# A minibinder on the surface of a glycosyltransferase

The starting design is a 68-residue minibinder that lays four strands against 4,4'-diaponeurosporenoate glycosyltransferase from Actinomycetes. All structures here are modeled, and every verdict on binding is a computed prediction, not a measurement.

Target sequence: MSDALWVIIPAYNEEAGISDTLGALAAQQDSDFTLLVVDNGSTDDTCATIVDFAERHPEMRIHVLSEPVKGTGAAADTGMRHAIGEGAELLARTDADCLPAPDWTAQVRCGFASGLRLLSGELRPRTDEGVGRAQLLVVRAAVELASFAGRYRSGNQDPSYLGPYMMTPGCNMAITAELYIEAGGFPRTRIEDVHEDRALVNAVRTITTDYGRRRTMRVYGSQRRVKAWGIVKTLQWYADHRYRPELVDIR

Starting binder: MSEFRLTRSRKIGNRRILLFRDEDGNQVIVDVIDLPDGDIKVDAISYKIDIDREELVEHFLERVREMQ

A model of the two together, with the target as the first chain:
């Protein structure tokens, strides 16, 4: 019996894109996982779209929960804790506007089999949203530079940390149930004020060095920010995850 | 507050994750930390209930103590 893997997807107002994400999960080469979508108070057809998808895919183990406290961290935390209570041993997260690669769940399992307890995956830009390839290459290069530079930011340096900073995109990460609970989970504050993914990673760094990047664990992330904001503002957002002007439907 | 029944329990180290469900399908996740002196600390998350979080925590703290 393989360890129980649960895939957690926080979702807020993703009616237009969530079917593609769910479809990518239905198409996984390793289908031995349970999918849990956590609706964060959607006001559009997001929930109806998920229900319709689950009805069309009776072969999949799909659950839906609500989290009334607004914030990606709160929604993800509710999903993680529910899954753990139901017996999950391994947890992976992507977001409702992302496309996991066809071997994503298999790569998650390979990462844990290598002895790591927290995995940071590769985030690649989606190419199906009308953003030019040159713009996408610039964004990808800048994300890699920001990831490298983040190792030297003062907020990511502290004697209590057992190992180096690792940028972990919240939309492509995996963690064991035991480590998630030990680290205290994603903070449940409002989305605007907290980088929930950085907070979790830095908590893990006080506990263990058994974390690492797995570049073969790939998710293709939405580029709606590039389309809506342009390159400069999108790069600023990736570089420091600071508050951005009202992008209501972009995560 | 509705009557909640324990439906799942899982222990990880000094923590327990408890899932409670009422007859209407509302769910509460209760996170219990077992302290060295035999005391406990709880937090509680409601999926659908519009209940003050402090009130929810107090209720499930008492409920968990009674179960011990």
């Amino acid at each position: 019996m393989s360890d129980a893997l649960w895939v957690i997807i926080p979702a807020y107002n993703e009616e237009a894109g969530i079917s593609d994400t769910l479809g990518a999960l239905a198409a996984q080469q390793d289908s031995d996982f349970t999918l849990l979508v956590v609706d964060n108070g959607s006001t559009d057809d997001t929930c109806a779209t998920i229900v319709d998808f689950a009805e069309r895919h009776p072969e999949m183990r799909i659950h839906v929960l609500s989290e009334p406290v607004k914030g990606t961290g709160a929604a993800a935390d509710t999903g993680m804790r529910h899954a753990i209570g139901e017996g999950a041993e391994l947890l992976a997260r992507t977001d409702a506007d992302c496309l996991p690669a066809p071997d994503w769940t298999a790569q998650v399992r390979c990462g844990f089999a290598s002895g790591l307890r927290l995995l940071s995956g590769e985030l690649r830009p989606r190419t199906d949203e009308g953003v030019g390839r040159a713009q996408l290459l610039v964004v990808r290069a800048a994300v890699e530079l920001a990831s490298f530079a983040g190792r030297y930011r003062s907020g990511n340096q502290d004697p209590s940390y057992l190992g180096p900073y690792m940028m972990t995109p919240g939309c492509n990460m995996a963690i064991t149930a035991e480590l998630y609970i030990e680290a205290g989970g994603f903070p449940r504050t409002r989305i605007e004020d907290v980088h929930e993914d950085r907070a979790l990673v830095n908590a893990v760094r006080t506990i263990t060095t058994d974390y690492g990047r797995r570049r073969t664990m790939r998710v293709y992330g939405s580029q709606r920010r590039v389309k809506a904001w342009g390159i400069v503002k999108t790069l600023q957002w990736y570089a420091d995850h600071r508050y951005r002007p009202e992008l209501v439907d972009i995560r | 507050m509705s009557e909640f029944r324990l439906t799942r329990s899982r222990k990880i180290g000094n923590r327990r994750i408890l899932l409670f469900r009422d007859e209407d399908g509302n769910q509460v996740i209760v996170d219990v930390i077992d302290l060295p002196d035999g005391d406990i600390k709880v937090d509680a998350i409601s999926y659908k209930i519009d209940i003050d979080r402090e009130e929810l925590v107090e209720h499930f703290l008492e409920r968990v103590r009674e179960m011990q």

Binder Arg8 and Asp31 form salt bridges with target Glu86 and Arg81, and binder Arg10 hydrogen-bonds to the target backbone at Ile84, Gly87 and Ala88. Between them, the binder's Ile17, Leu19 and Ile29 cover a target helix.

Each round alters the best design so far, the parent sequence, and is compared with it. Swaps are discarded unless said to be kept.

## Opposite target His82 and Ile181

Round 1 changes tyrosine 47 to asparagine, which likely disfavors complex formation. On strand 4, Tyr47 lies against target Leu65, Thr78 and His82 and hydrogen-bonds to His82. With asparagine, no reliable pose emerges to show why.

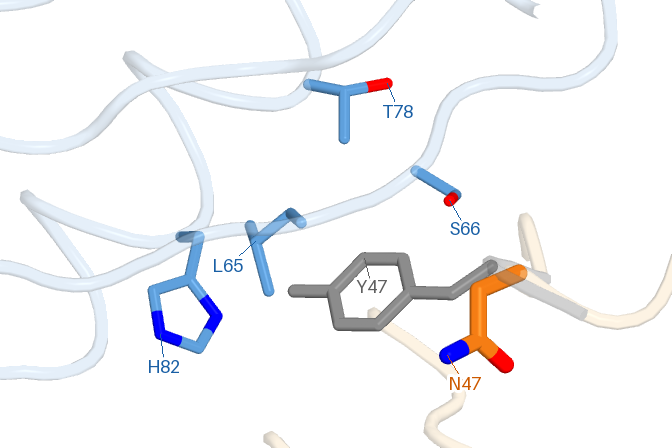
Tyrosine 47 (gray) to asparagine (orange), overlaid on the parent's pose, with target Leu65, Ser66, Thr78 and His82 (blue). These views use one predicted model apiece and draw its polar contacts as dashes; the discussion ignores those that don't recur across predictions.

In round 2, arginine 15 to histidine appears to improve predicted binding, and is kept. Both side chains reach from strand 2 to target Ile181, but arginine also puts a positive charge near target Arg81. Mostly neutral histidine plausibly relieves that repulsion, and binder Ile12 now touches Ile181 too.

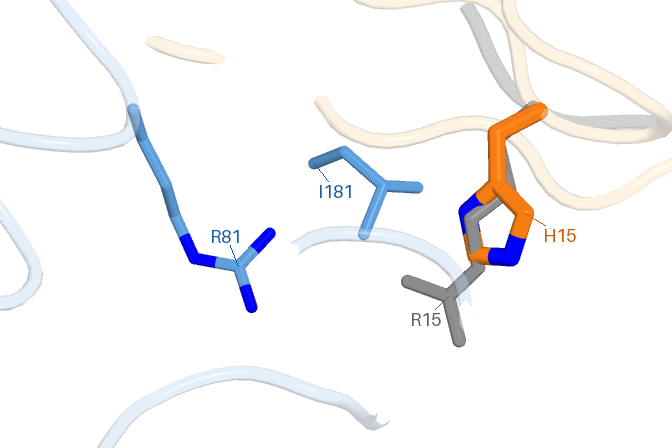
Arginine 15 to histidine, with target Arg81 and Ile181.

Round 3 takes histidine 15 to tyrosine, and the modeled binder sticks much less tightly. Its placement becomes uncertain; perhaps the larger ring cannot fit where histidine meets target Ile181.

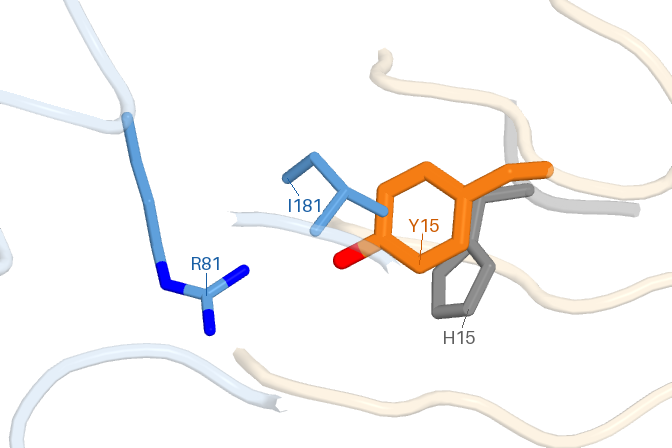
Histidine 15 to tyrosine, overlaid on the parent's pose, with target Arg81 and Ile181.

Histidine 15 to alanine, in round 4, is predicted to weaken binding greatly, again without a dependable pose. Alanine also avoids the charge clash, so the position seems to need enough side chain to cover target Ile181 as well.

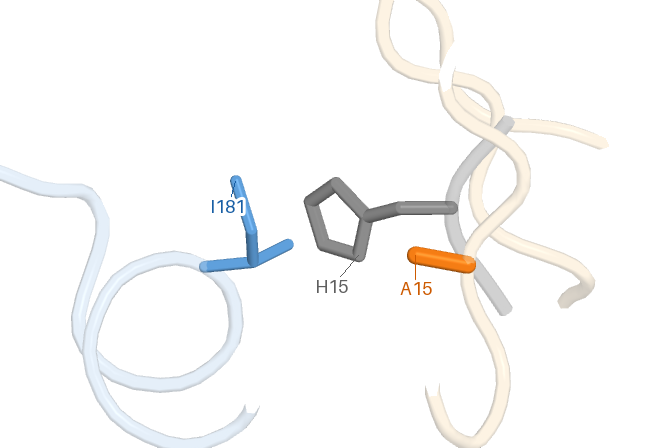
Histidine 15 to alanine, with target Ile181.

## Strands 3 and 4

Round 5, tyrosine 47 to threonine, likely leaves complex formation about unaffected. Threonine gives up the ring's contacts and only grazes target Pro68. Binder Leu19 and Gln27 take up contact with target His82, which may compensate.

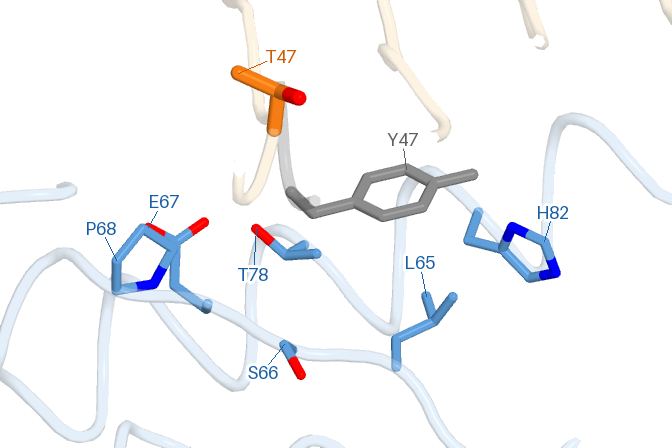
Tyrosine 47 to threonine, with target Leu65, Pro68, Thr78 and His82.

Round 6 pairs isoleucine 45 to histidine with tyrosine 47 to histidine, with little apparent effect on modeled binding. His45 still rests on target Arg188 and adds a hydrogen bond to it, while His47 trades tyrosine's partners for target Ser66. Gains and losses may cancel.

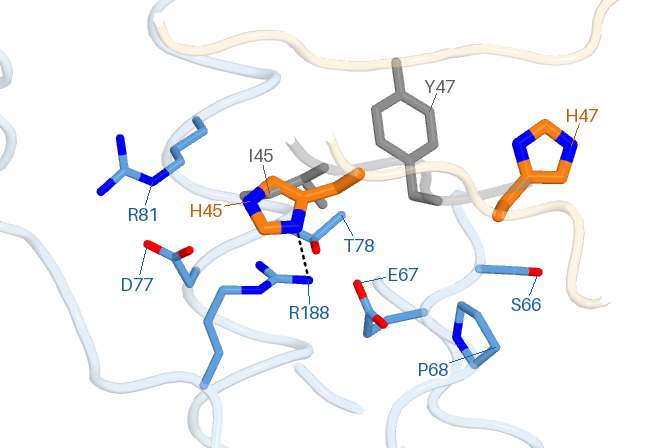
Isoleucine 45 and tyrosine 47 to histidine, with target Ser66, Thr78 and Arg188.

Round 7 swaps isoleucine 29 to leucine and isoleucine 49 to leucine, and the binder is expected to stick less tightly. On strand 3, Leu29 retains target Arg81 but loses His82, while loop position 49 has no lasting target contact either way. Altered branching at 29 is a plausible cause, though neither swap is tried alone.

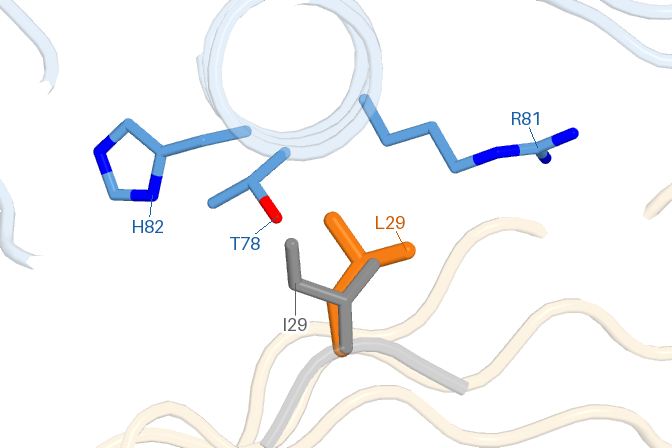
Isoleucine 29 to leucine, with target Thr78, Arg81 and His82.

## Strand 1 and the binder's helix

In round 8, arginine 10 to glutamine is predicted to weaken binding sharply, leaving no trustworthy pose. Arg10 bonds to the backbone of target Ile84 and Ala88, at the end of a helix. Exposed carbonyl oxygens at such helix ends suit a long, positive donor, which glutamine probably cannot imitate.

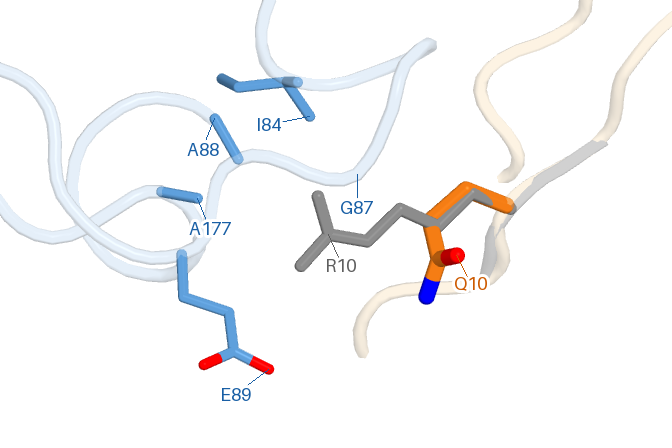
Arginine 10 to glutamine, overlaid on the parent's pose, with target Ile84, Gly87 and Ala88.

Round 9, arginine 53 to leucine, likely disfavors complex formation. Arg53, on the binder's helix, sits near the similarly charged target Arg188, yet replacing it leaves the pose unsettled.

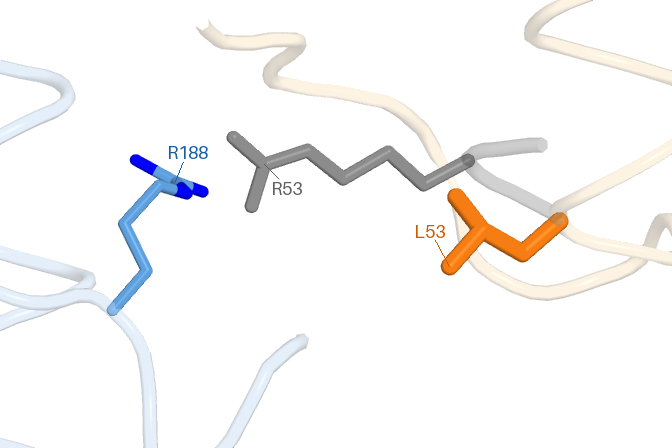
Arginine 53 to leucine, with target Arg188.

Arginine 53 to glutamine, in round 10, also appears to impair predicted binding. Gln53 makes no persistent target contact. Both polar and nonpolar replacements remove the apparent repulsion and fare worse, which the contacts do not explain.

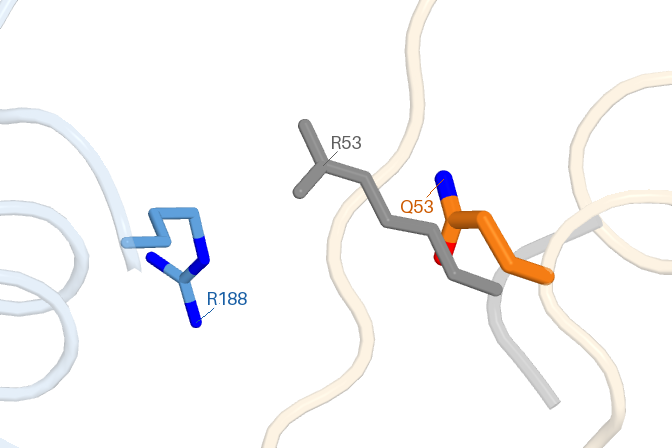
Arginine 53 to glutamine, with target Arg188.

Round 11 combines arginine 8 to phenylalanine with isoleucine 17 to valine, and the modeled binder holds on far less tightly. No clear pose remains. Phenylalanine cannot form the salt bridge to target Glu86, and valine has less reach toward target Ile181, so either could contribute.

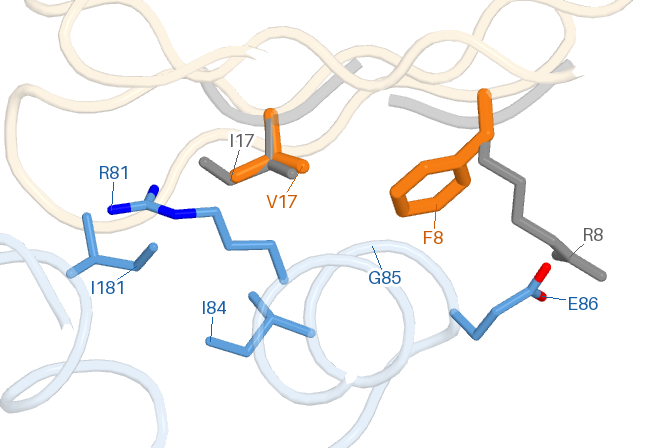
Arginine 8 to phenylalanine and isoleucine 17 to valine, overlaid on the parent's pose, with target Glu86 and Ile181.

## Along the target helix from Thr78 to Glu86

In round 12, tyrosine 47 to leucine is predicted to strengthen binding greatly, and joins the parent sequence. Leucine still presses against target Leu65 and Thr78 but lets go of His82. The tyrosine hydrogen bond is thus dispensable, and a more compact side chain may settle better here.

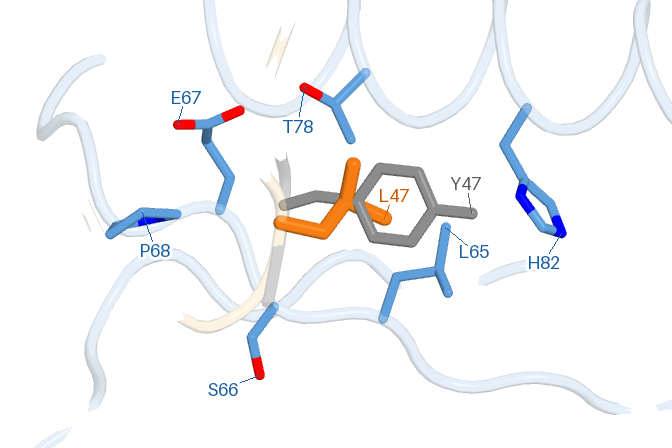
Tyrosine 47 to leucine, with target Leu65, Thr78 and His82.

Round 13, arginine 10 to alanine, likely disfavors complex formation strongly. A methyl group cannot bond to the backbone of target Ile84 and Ala88, and the pose becomes doubtful. As with glutamine, this points to a need for arginine's reach and charge.

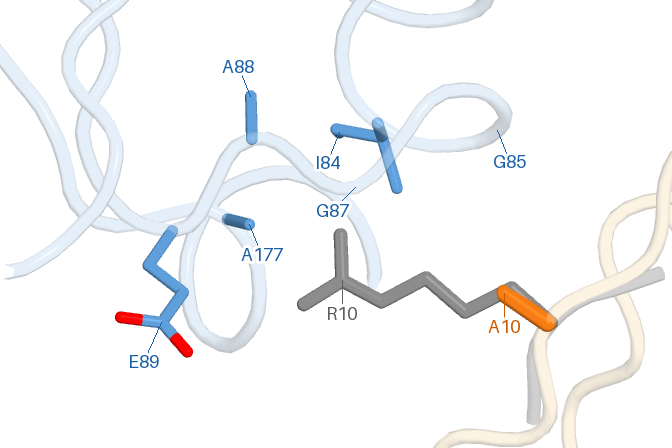
Arginine 10 to alanine, overlaid on the parent's pose, with target Ile84, Gly87 and Ala88.

In round 14, leucine 19 to methionine appears to impair modeled binding severely. On strand 2, methionine still covers target Gly85 and Glu86 but misses His82, and binder Leu47 slips off target Leu65. Leucine's branched shape may seat the sheet better than a flexible chain does.

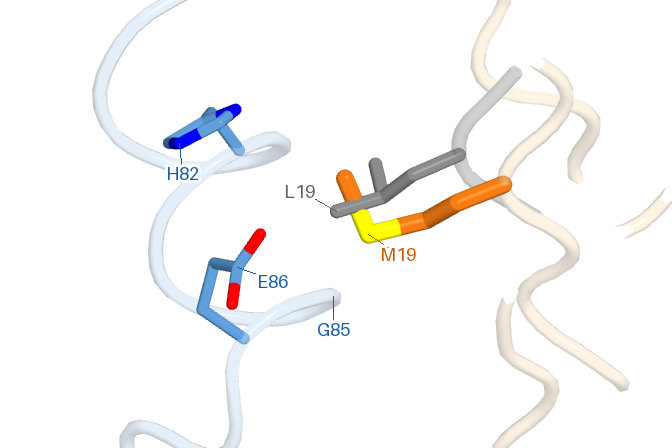
Leucine 19 to methionine, with target His82, Gly85 and Glu86.

Round 15 takes arginine 8 to tryptophan, and the binder is expected to stick far less tightly. No convincing pose is found. The bulky, neutral ring cannot pair with the charge of target Glu86, suggesting that the salt bridge matters.

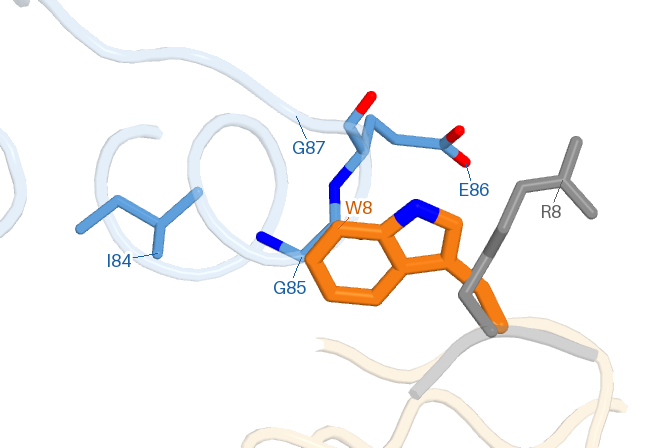
Arginine 8 to tryptophan, overlaid on the parent's pose, with target Gly85 and Glu86.

## Beside target Ser66

Round 16 makes two swaps, aspartate 43 to serine and lysine 48 to glutamate, which are predicted to strengthen binding and are both kept. Position 43 makes no regular target contact before or after. In the loop after strand 4, Glu48 preserves lysine's backbone-to-backbone hydrogen bond with target Ser66, adds another bond to that backbone, and nestles against the residue. This may explain the gain, although the swaps are not separated.

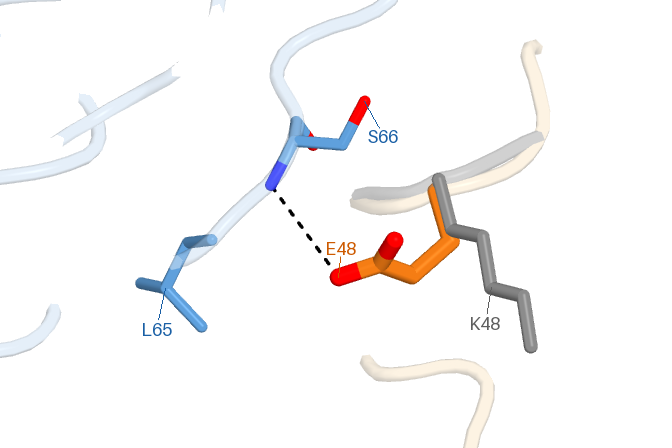
Lysine 48 to glutamate, with target Leu65 and Ser66.

In round 17, leucine 47 to serine with leucine 61 to tyrosine likely favors complex formation, and both carry forward. Ser47 merely brushes target Ser66 and Thr78, and helix position 61 remains without stable target contact. However, binder Ile45 now reaches Thr78 and Glu48 reaches target Leu65. A small residue at 47 may let its neighbors take over, but the credit belongs to the pair.

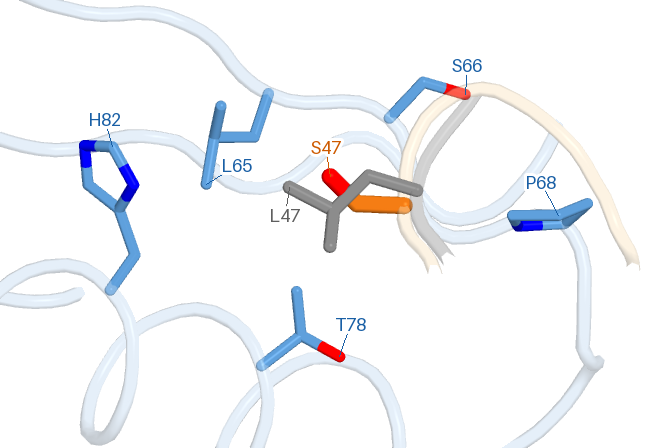
Leucine 47 to serine, with target Leu65, Ser66 and Thr78.

Round 18, arginine 8 to serine with glutamate 48 to proline, appears to impair predicted binding. Ser8 exchanges the salt bridge to target Glu86 for a hydrogen bond to the target's Gly85 backbone. Pro48, which has no backbone NH, loses the bonds to target Ser66 and only skims Pro68. Either loss could be responsible.

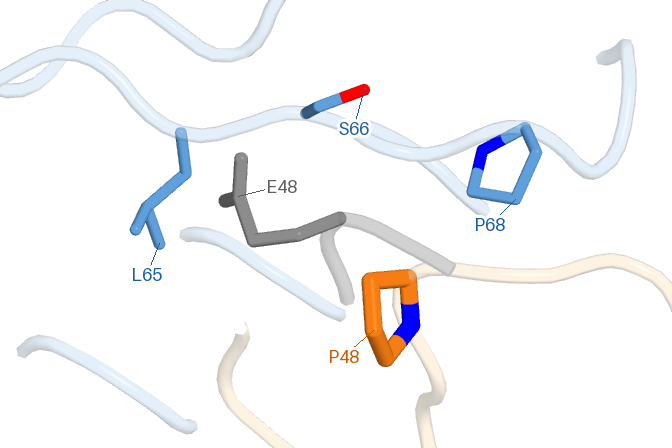
Glutamate 48 to proline, with target Leu65, Ser66 and Pro68.

## The whole interface

The best design comes from round 17 and differs from the start by His15, Ser43, Ser47, Glu48 and Tyr61. Its modeled interface is confident, and it is predicted to bind far better than the starting design.

Final binder: MSEFRLTRSRKIGNHRILLFRDEDGNQVIVDVIDLPDGDIKVSAISSEIDIDREELVEHFYERVREMQ

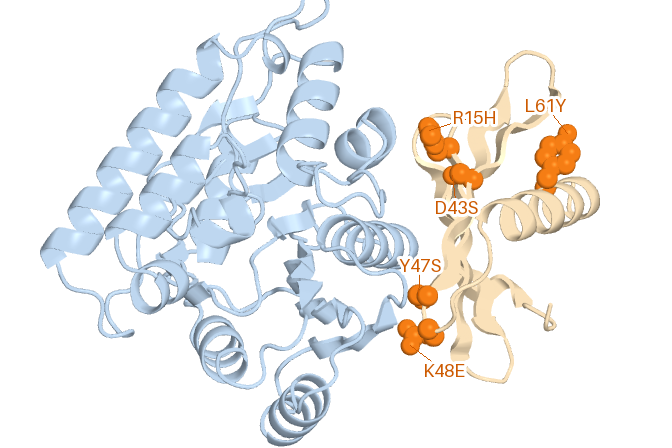
The final complex, with the target pale blue, the binder pale orange and the changed side chains as orange spheres.

## What this target wants

The predictions favor two arginines on the binder's first strand: Arg8 paired with target Glu86, and Arg10 bonding to the backbone of target Ile84 and Ala88. Every variant replacing either fares worse. Across the target helix, they favor the branched, nonpolar Leu19 and, less certainly, Ile17 and Ile29. The salt bridge from binder Asp31 to target Arg81 persists but is untested.

At binder position 15, they favor histidine, which covers target Ile181 without a full positive charge near Arg81. At 47, leucine outperforms tyrosine, and serine does better still when accompanied by Tyr61, so hydrophobicity alone is no guide. Glu48, introduced with Ser43, supplies hydrogen bonds to target Ser66.

They argue against tyrosine or alanine at binder position 15, methionine at 19, asparagine at 47 and probably proline at 48. They also favor leaving Arg53 in place, despite the like charge of nearby target Arg188.